Biochemist: The target is a LysR family transcriptional regulator from Psychrobacter: MLDELIKIDIKTLRSFMAIVECQGVTAAQSRLNVTTSVISGHLTHLEDRLGMTLCHRGRAGFKLTEDGAAVYEACLSFTEAVASFQHQLHYIRQLDSVRGGHIRLCLIDQMPTLFL

The starting minibinder is: SEDEKLFEAFLKFAKNFVKKFKGKKGKKIALDLLKAAMGDILEEIFPNNEELREKLEKRIEKFFKKALEES

Modelled complex:
Amino acid sequence: MLDELIKIDIKTLRSFMAIVECQGVTAAQSRLNVTTSVISGHLTHLEDRLGMTLCHRGRAGFKLTEDGAAVYEACLSFTEAVASFQHQLHYIRQLDSVRGGHIRLCLIDQMPTLFL
Amino acid sequence: SEDEKLFEAFLKFAKNFVKKFKGKKGKKIALDLLKAAMGDILEEIFPNNEELREKLEKRIEKFFKKALEES
Repeated sequence: MLDELIKIDIKTLRSFMAIVECQGVTAAQSRLNVTTSVISGHLTHLEDRLGMTLCHRGRAGFKLTEDGAAVYEACLSFTEAVASFQHQLHYIRQLDSVRGGHIRLCLIDQMPTLFL
Repeated sequence: SEDEKLFEAFLKFAKNFVKKFKGKKGKKIALDLLKAAMGDILEEIFPNNEELREKLEKRIEKFFKKALEES
């Protein structure tokens, strides 16, 4: 039961968004500075956990499915929501005390924007 | 307290995100994305309070179960 619960982390979402934006696993490799094997594994993991096929790859090239387009739009909306939440977090913690480091930087590292 | 403010801020964030989506499929996608990141986000907010992290996760799951049933 617990090992069947979602284990998708932010790296998996980051990989998918990069694949879509670069239009392929090979092209996304240079943006993320990881192997195509790692990126392909992240895509397979995400598809398995969502129960959806997000894209097709083949000799004809990369193609996003209808489900993949919906998930990508949701990822964009999620990134915006996280950024807004990080701003609110910063405000709340500024009222109580000044802390070392930036929580925004940690969340950005784990939830990469389209502008890596 | 700071913990109470952070608790309510996270609940509002999660609810507002899911509200952007219409239909059962859209809300399921939103839920799955939130679940994917929720553990990491909550650990960042409450690094030393596992009970509060678990309480929030259960609260969010109850809310989303209701939202899926209503769509």

Structural biologist: All the structures and binding effects here come from computation, not measurement.

Biochemist: With that design as the template, what does E2Y/F21W/L33M do to the strength of the complex?

Structural biologist: It is predicted to weaken it. Each larger side chain reaches more of the target: Y2 hydrogen-bonds to R93, W21 adds E73 and S77, and M33 adds V71 and F78. But the binder shifts, and its L6 loses target L89, so the additions may come at the expense of overall fit.

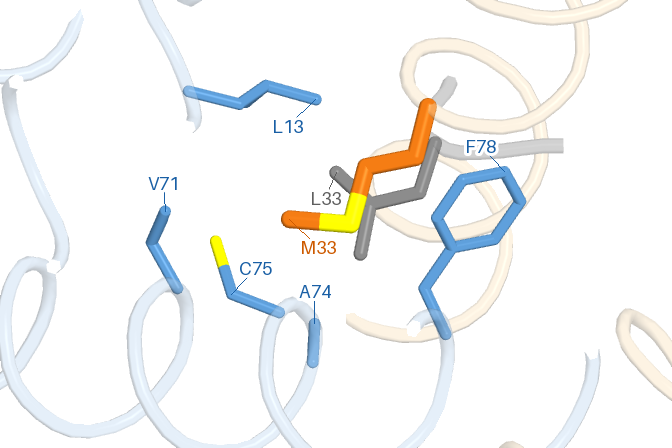
L33M beside target L13, V71 and F78, with the old side chain gray, the new one orange and target residues blue. Dashes in these pictures mark polar contacts in a single prediction; only those that persist from model to model count as bonds in the text.

Biochemist: Should I expect L6I to boost binding?

Structural biologist: Yes, a boost is predicted, and this variant becomes the template. Both side chains rest against target L89 and I92 from helix 1, so the contacts don't explain the gain. Isoleucine branches nearer the backbone and may fit more snugly.

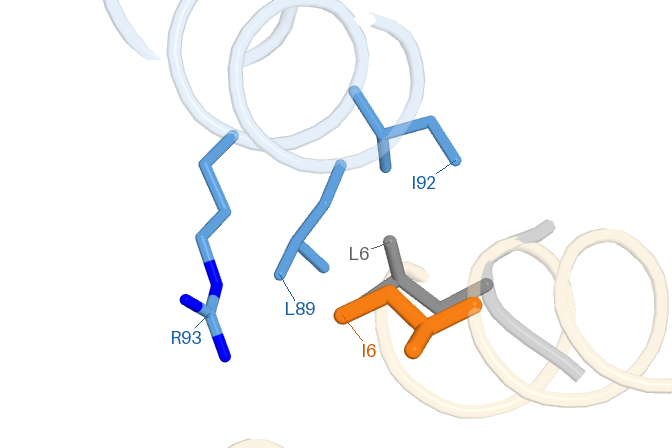
L6I with target L89, I92 and R93.

Biochemist: Would I45S/E51K/E61L strengthen how the binder grips the target?

Structural biologist: No, the modelled grip is far weaker. In helix 2, serine keeps the backbone hydrogen bond to target R93 but loses isoleucine's packing against F85 and L89. That hydrophobic loss is the likeliest cause, since the helix 3 swaps have no stable target contact, though it isn't isolated.

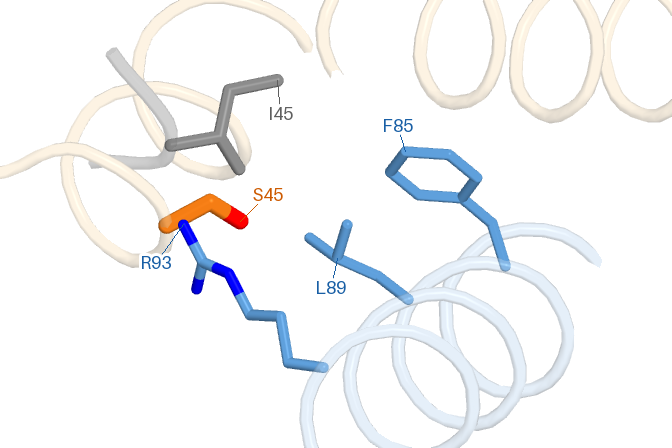
I45S with target F85, L89 and R93.

Biochemist: What does F21R/K25V do to the complex?

Structural biologist: It weakens it in the prediction. The binder's loop residue 21 trades packing against target A74 for a hydrogen bond to S77. In helix 2, valine loses lysine's contact with target M52 and its salt bridge to D67. Either swap could be responsible.

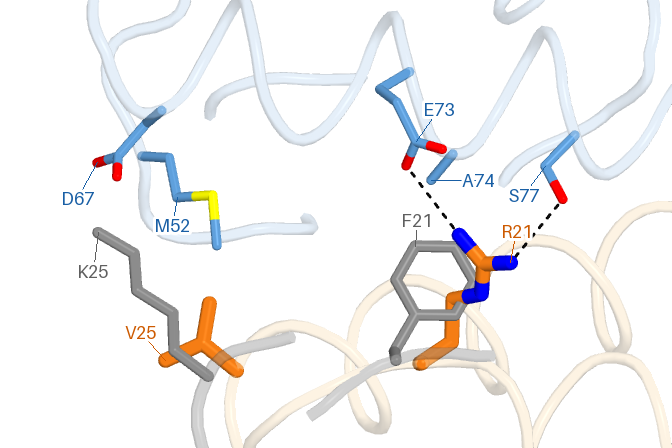
F21R/K25V with target M52, D67, A74 and S77.

Biochemist: Should I expect a boost from E2Y/F17L/A37K?

Structural biologist: No, expect a steep decline. The binder can't be placed reliably, so its new contacts are unknown. In the template, F17 and A37 both lean on target F78, and E2 forms a salt bridge with target R93. Shrinking F17 and putting a charge beside F78 may spoil that hydrophobic patch.

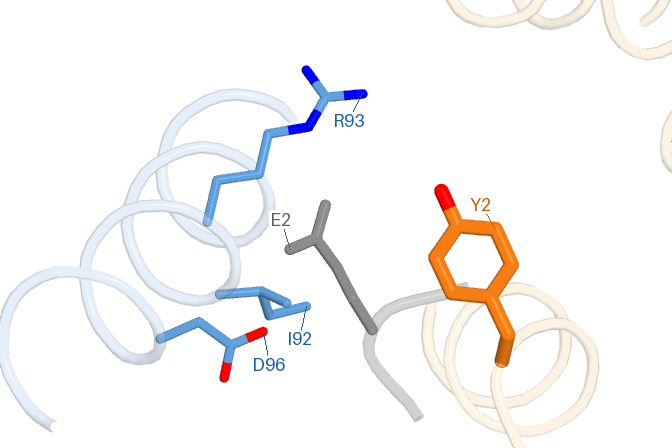
E2Y, laid onto the template's pose, with target I92, R93 and D96.

Biochemist: Would I41L strengthen the grip?

Structural biologist: No, predicted binding stays roughly where it was. This helix 2 residue exchanges a glancing contact with target F85 for packing against V82, apparently an even trade. The template keeps isoleucine.

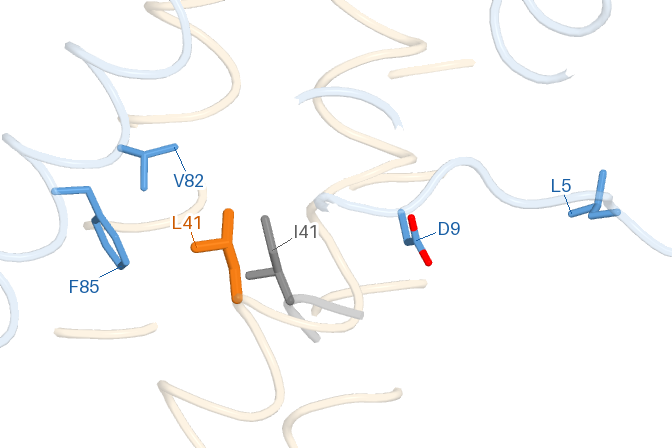
I41L with target V82 and F85.

Biochemist: How does I29G/D32Y/L33F affect the strength of the complex?

Structural biologist: It is predicted to weaken it greatly, leaving no trustworthy arrangement. In the template's helix 2, I29 meets target M52 and V71, D32 meets target L50, and L33 nestles among target L13, A74 and C75. Glycine removes a side chain and tends to destabilize helices, while the new rings may crowd the interface.

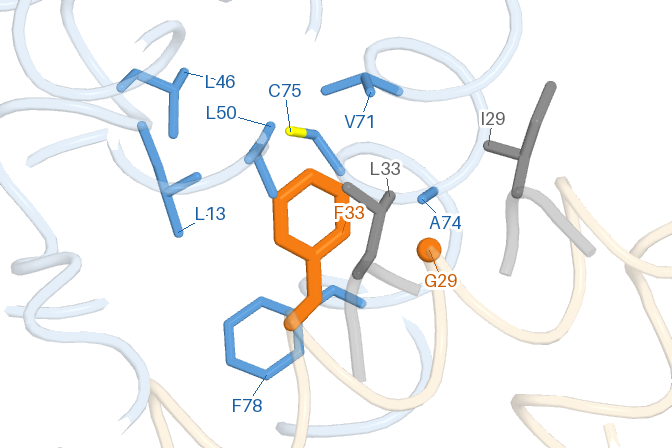
I29G/L33F with target L13, V71, A74 and C75.

Biochemist: Is F17L/I29N/L33M likely to boost binding?

Structural biologist: No, expect a large drop, again without a dependable pose. Binder F17 normally covers target S77, F78 and A81, and leucine may cover less. Asparagine puts a polar amide where I29 meets the target's nonpolar M52 and V71. Their effects can't be separated from that of L33M.

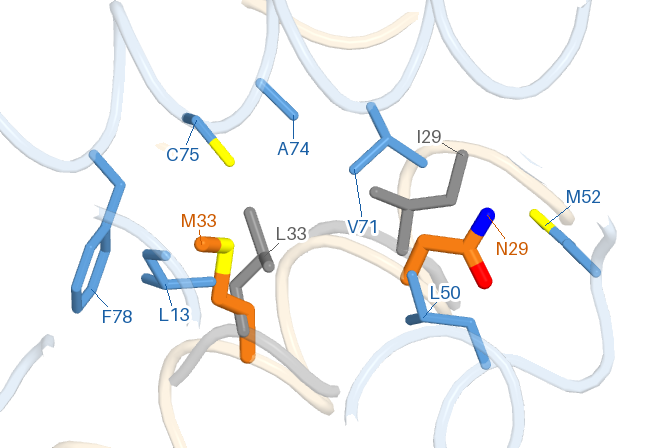
I29N/L33M, laid onto the template's pose, with target L13, M52, V71 and C75.

Biochemist: Would K5E/L31V/D32A tighten the binder's hold?

Structural biologist: Yes, computed binding strengthens, and this becomes the template. Binder residue 5 still touches target I92, residue 31 still has no stable contact, and A32 only brushes target I8 and L50. Meanwhile binder K28 gains packing against L50 and a hydrogen bond to its backbone, and binder L33 reaches target F78. Removing the aspartate may let helix 2 settle better, but no single swap can take the credit.

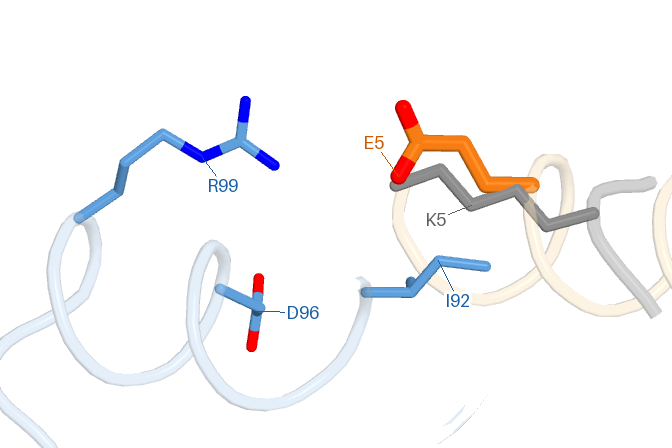
K5E with target I92, D96 and R99.

Biochemist: What does E2Q do to the complex?

Structural biologist: Nothing notable is predicted. At the start of helix 1, glutamine still lies against target R93 and D96. Losing the charge removes both the salt bridge to R93 and the repulsion from D96, which plausibly cancel.

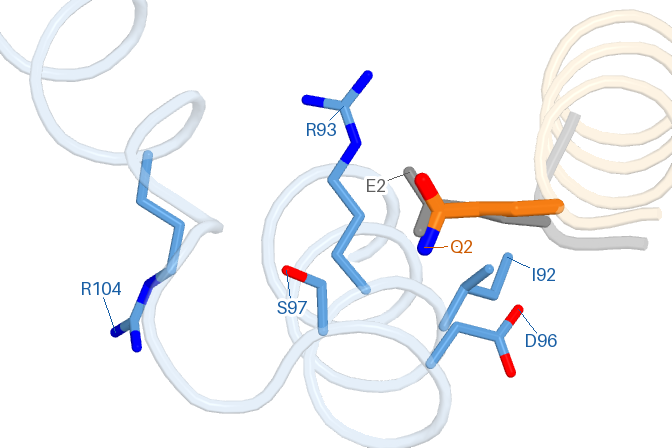
E2Q with target R93 and D96.

Biochemist: Should I expect A9L to boost binding?

Structural biologist: No, expect no real change. Alanine in helix 1 only grazes target F85, Q88 and I92, whereas leucine packs against them and L89. The contacts don't explain why that brings no benefit, and the template keeps alanine.

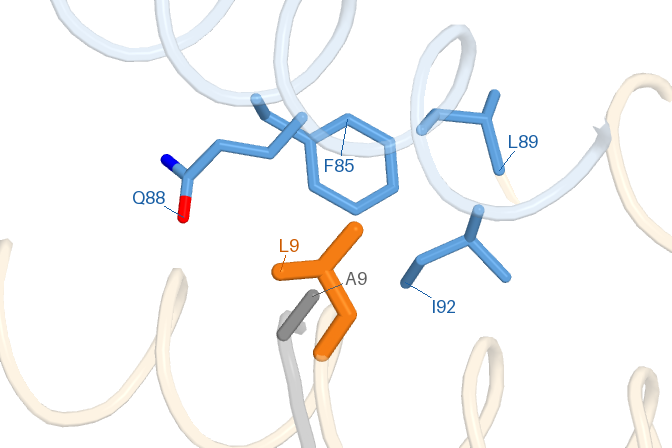
A9L with target F85, Q88, L89 and I92.

Biochemist: Would F13Y/F17I strengthen the grip?

Structural biologist: No, the predicted grip is much weaker. Binder residue 13 leaves target A81 and V82 for S84 and a hydrogen bond to Q88, keeping F85, while residue 17 loses target S77. The binder shifts, and its K28 lets go of target L50. Tyrosine's hydroxyl may draw the ring out of its nonpolar seat, though the smaller I17 could contribute.

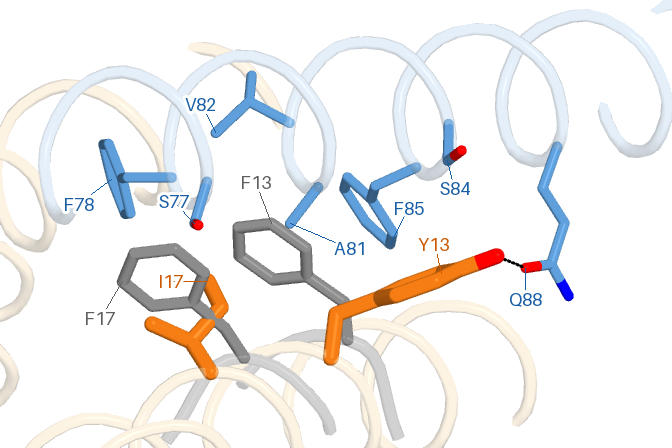
F13Y/F17I with target F78, A81, V82, F85 and Q88.

Biochemist: What does K28R do to the strength of the complex?

Structural biologist: Little, in the prediction. Arginine keeps the hydrogen bond to the backbone of target L50 but loses the packing there. Either long, positive side chain seems adequate, and lysine stays.

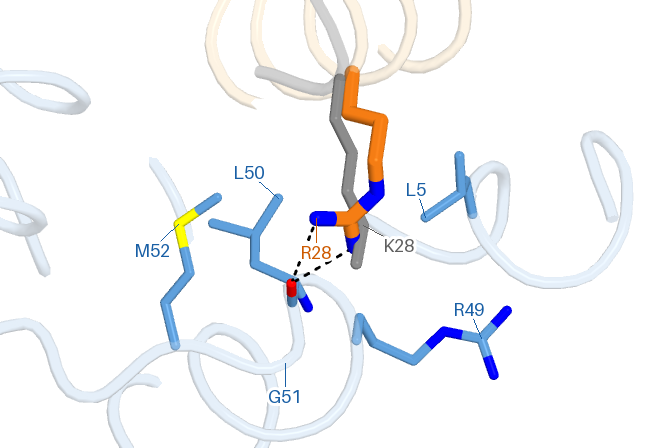
K28R with target R49, L50 and G51.

Biochemist: Should I expect a boost from L33N/I45A?

Structural biologist: No, expect a severe decline, with no reliable placement of the binder. Asparagine is probably too polar for the pocket of target L13, A74, C75 and F78, and alanine too short to reach target F85 and L89. Helix 2 would then lose separate anchors at once.

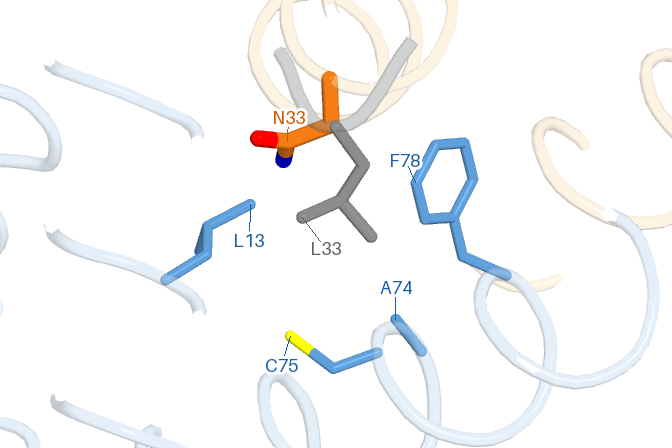
L33N with target L13, A74, C75 and F78.

Biochemist: Would L34I/K35A strengthen how the binder grips?

Structural biologist: Yes, it strengthens modelled binding and becomes the template. In helix 2, residue 34 stays against target F78, and A35 meets target I6, where lysine had no lasting contact. Binder F13 also gains target F78, and binder K28 gains target M1 and L5. Alanine may let the target's N-terminal segment come closer, though L34I could matter too.

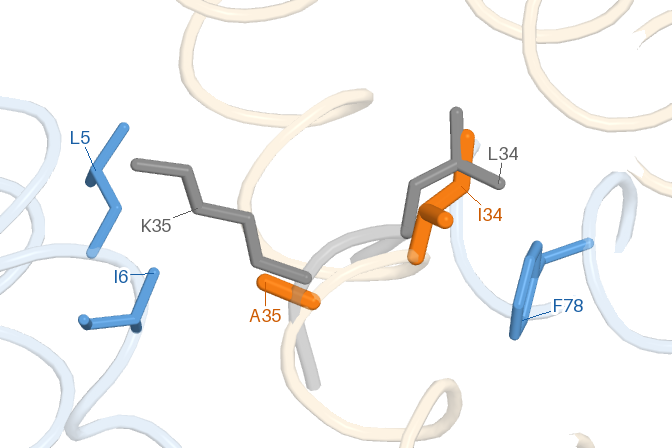
L34I/K35A with target L5, I6 and F78.

Biochemist: What does K25P/E44D/F64L do to the complex?

Structural biologist: It is expected to weaken it sharply. Proline loses target M52 and the salt bridge to D67, as valine did, and may also distort helix 2. Binder D44 picks up target I103 and binder L64 retains target L2, but the binder's F13 and A36 lose target F78 and D9, respectively. K25P is a plausible cause, though unproven.

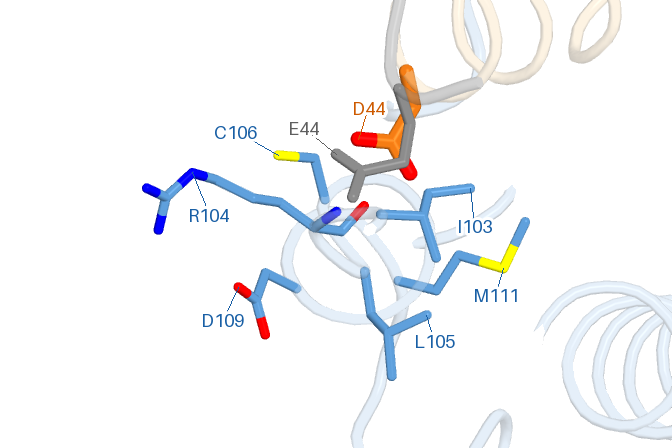
E44D with target I103, R104 and L105.

Biochemist: Should I expect A36F/E61M to boost binding?

Structural biologist: No, expect a decline. Binder residue 36 keeps target D9 but trades I8 for L13 and L46, and residue 61 loses a faint touch on target L2. The binder's K28, V31 and K65 lose target M1, L5 and L2, respectively, suggesting that the ring pushes that segment away.

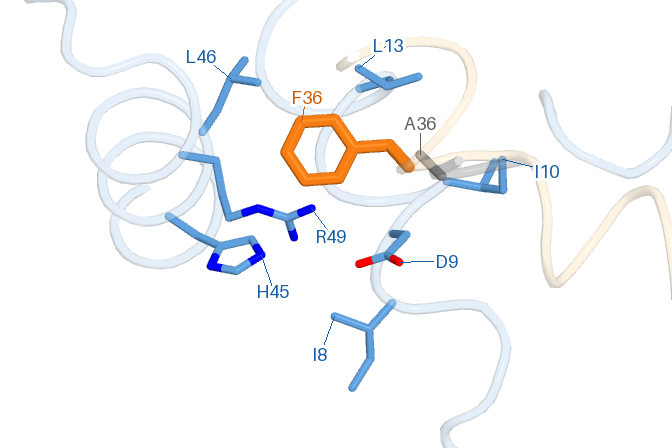
A36F with target I8, D9, L13 and L46.

Biochemist: Which design comes out best overall?

Structural biologist: The one carrying K5E/L6I/L31V/D32A/L34I/K35A, predicted to bind far better than the start, with a confidently modelled interface: SEDEEIFEAFLKFAKNFVKKFKGKKGKKIAVALIAAAMGDILEEIFPNNEELREKLEKRIEKFFKKALEES

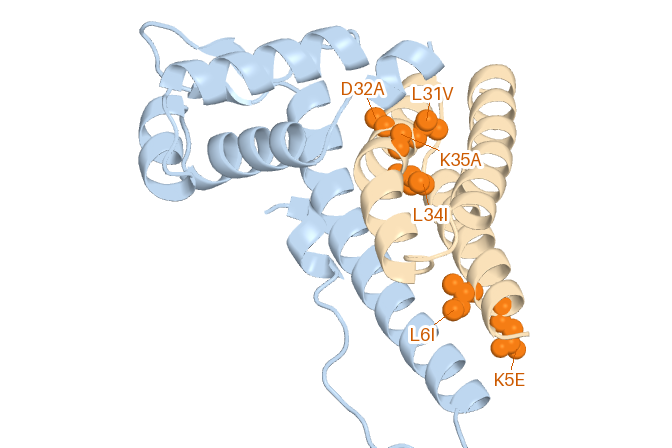
The final complex, with the target pale blue, the binder pale orange and side chains that differ from the start as orange spheres.

Biochemist: So what does this target want from a binder?

Structural biologist: The predictions favor a closely fitted hydrophobic face. From helix 1, that means isoleucine at 6 against target L89 and I92, and phenylalanines at 10, 13 and 17 along the target helix bearing F78 and F85. From helix 2, it means branched nonpolar residues: I29 against target M52 and V71, L33 in the pocket by target L13 and C75, and I45 against target F85 and L89.

Around that core, they favor keeping binder F21 on target A74, lysine at 25 for target D67, and lysine or arginine at 28 for the backbone of target L50. Small side chains at binder positions 32, 35 and 36 appear to leave room for the target's N-terminal segment, which helix 3 also touches.

They argue against polar or shortened side chains in the core, glycine or proline in helix 2, and extra bulk at 33 or 36, although those lessons rest on combined swaps. Added contacts alone don't guarantee better predicted binding, especially when the binder shifts to make them.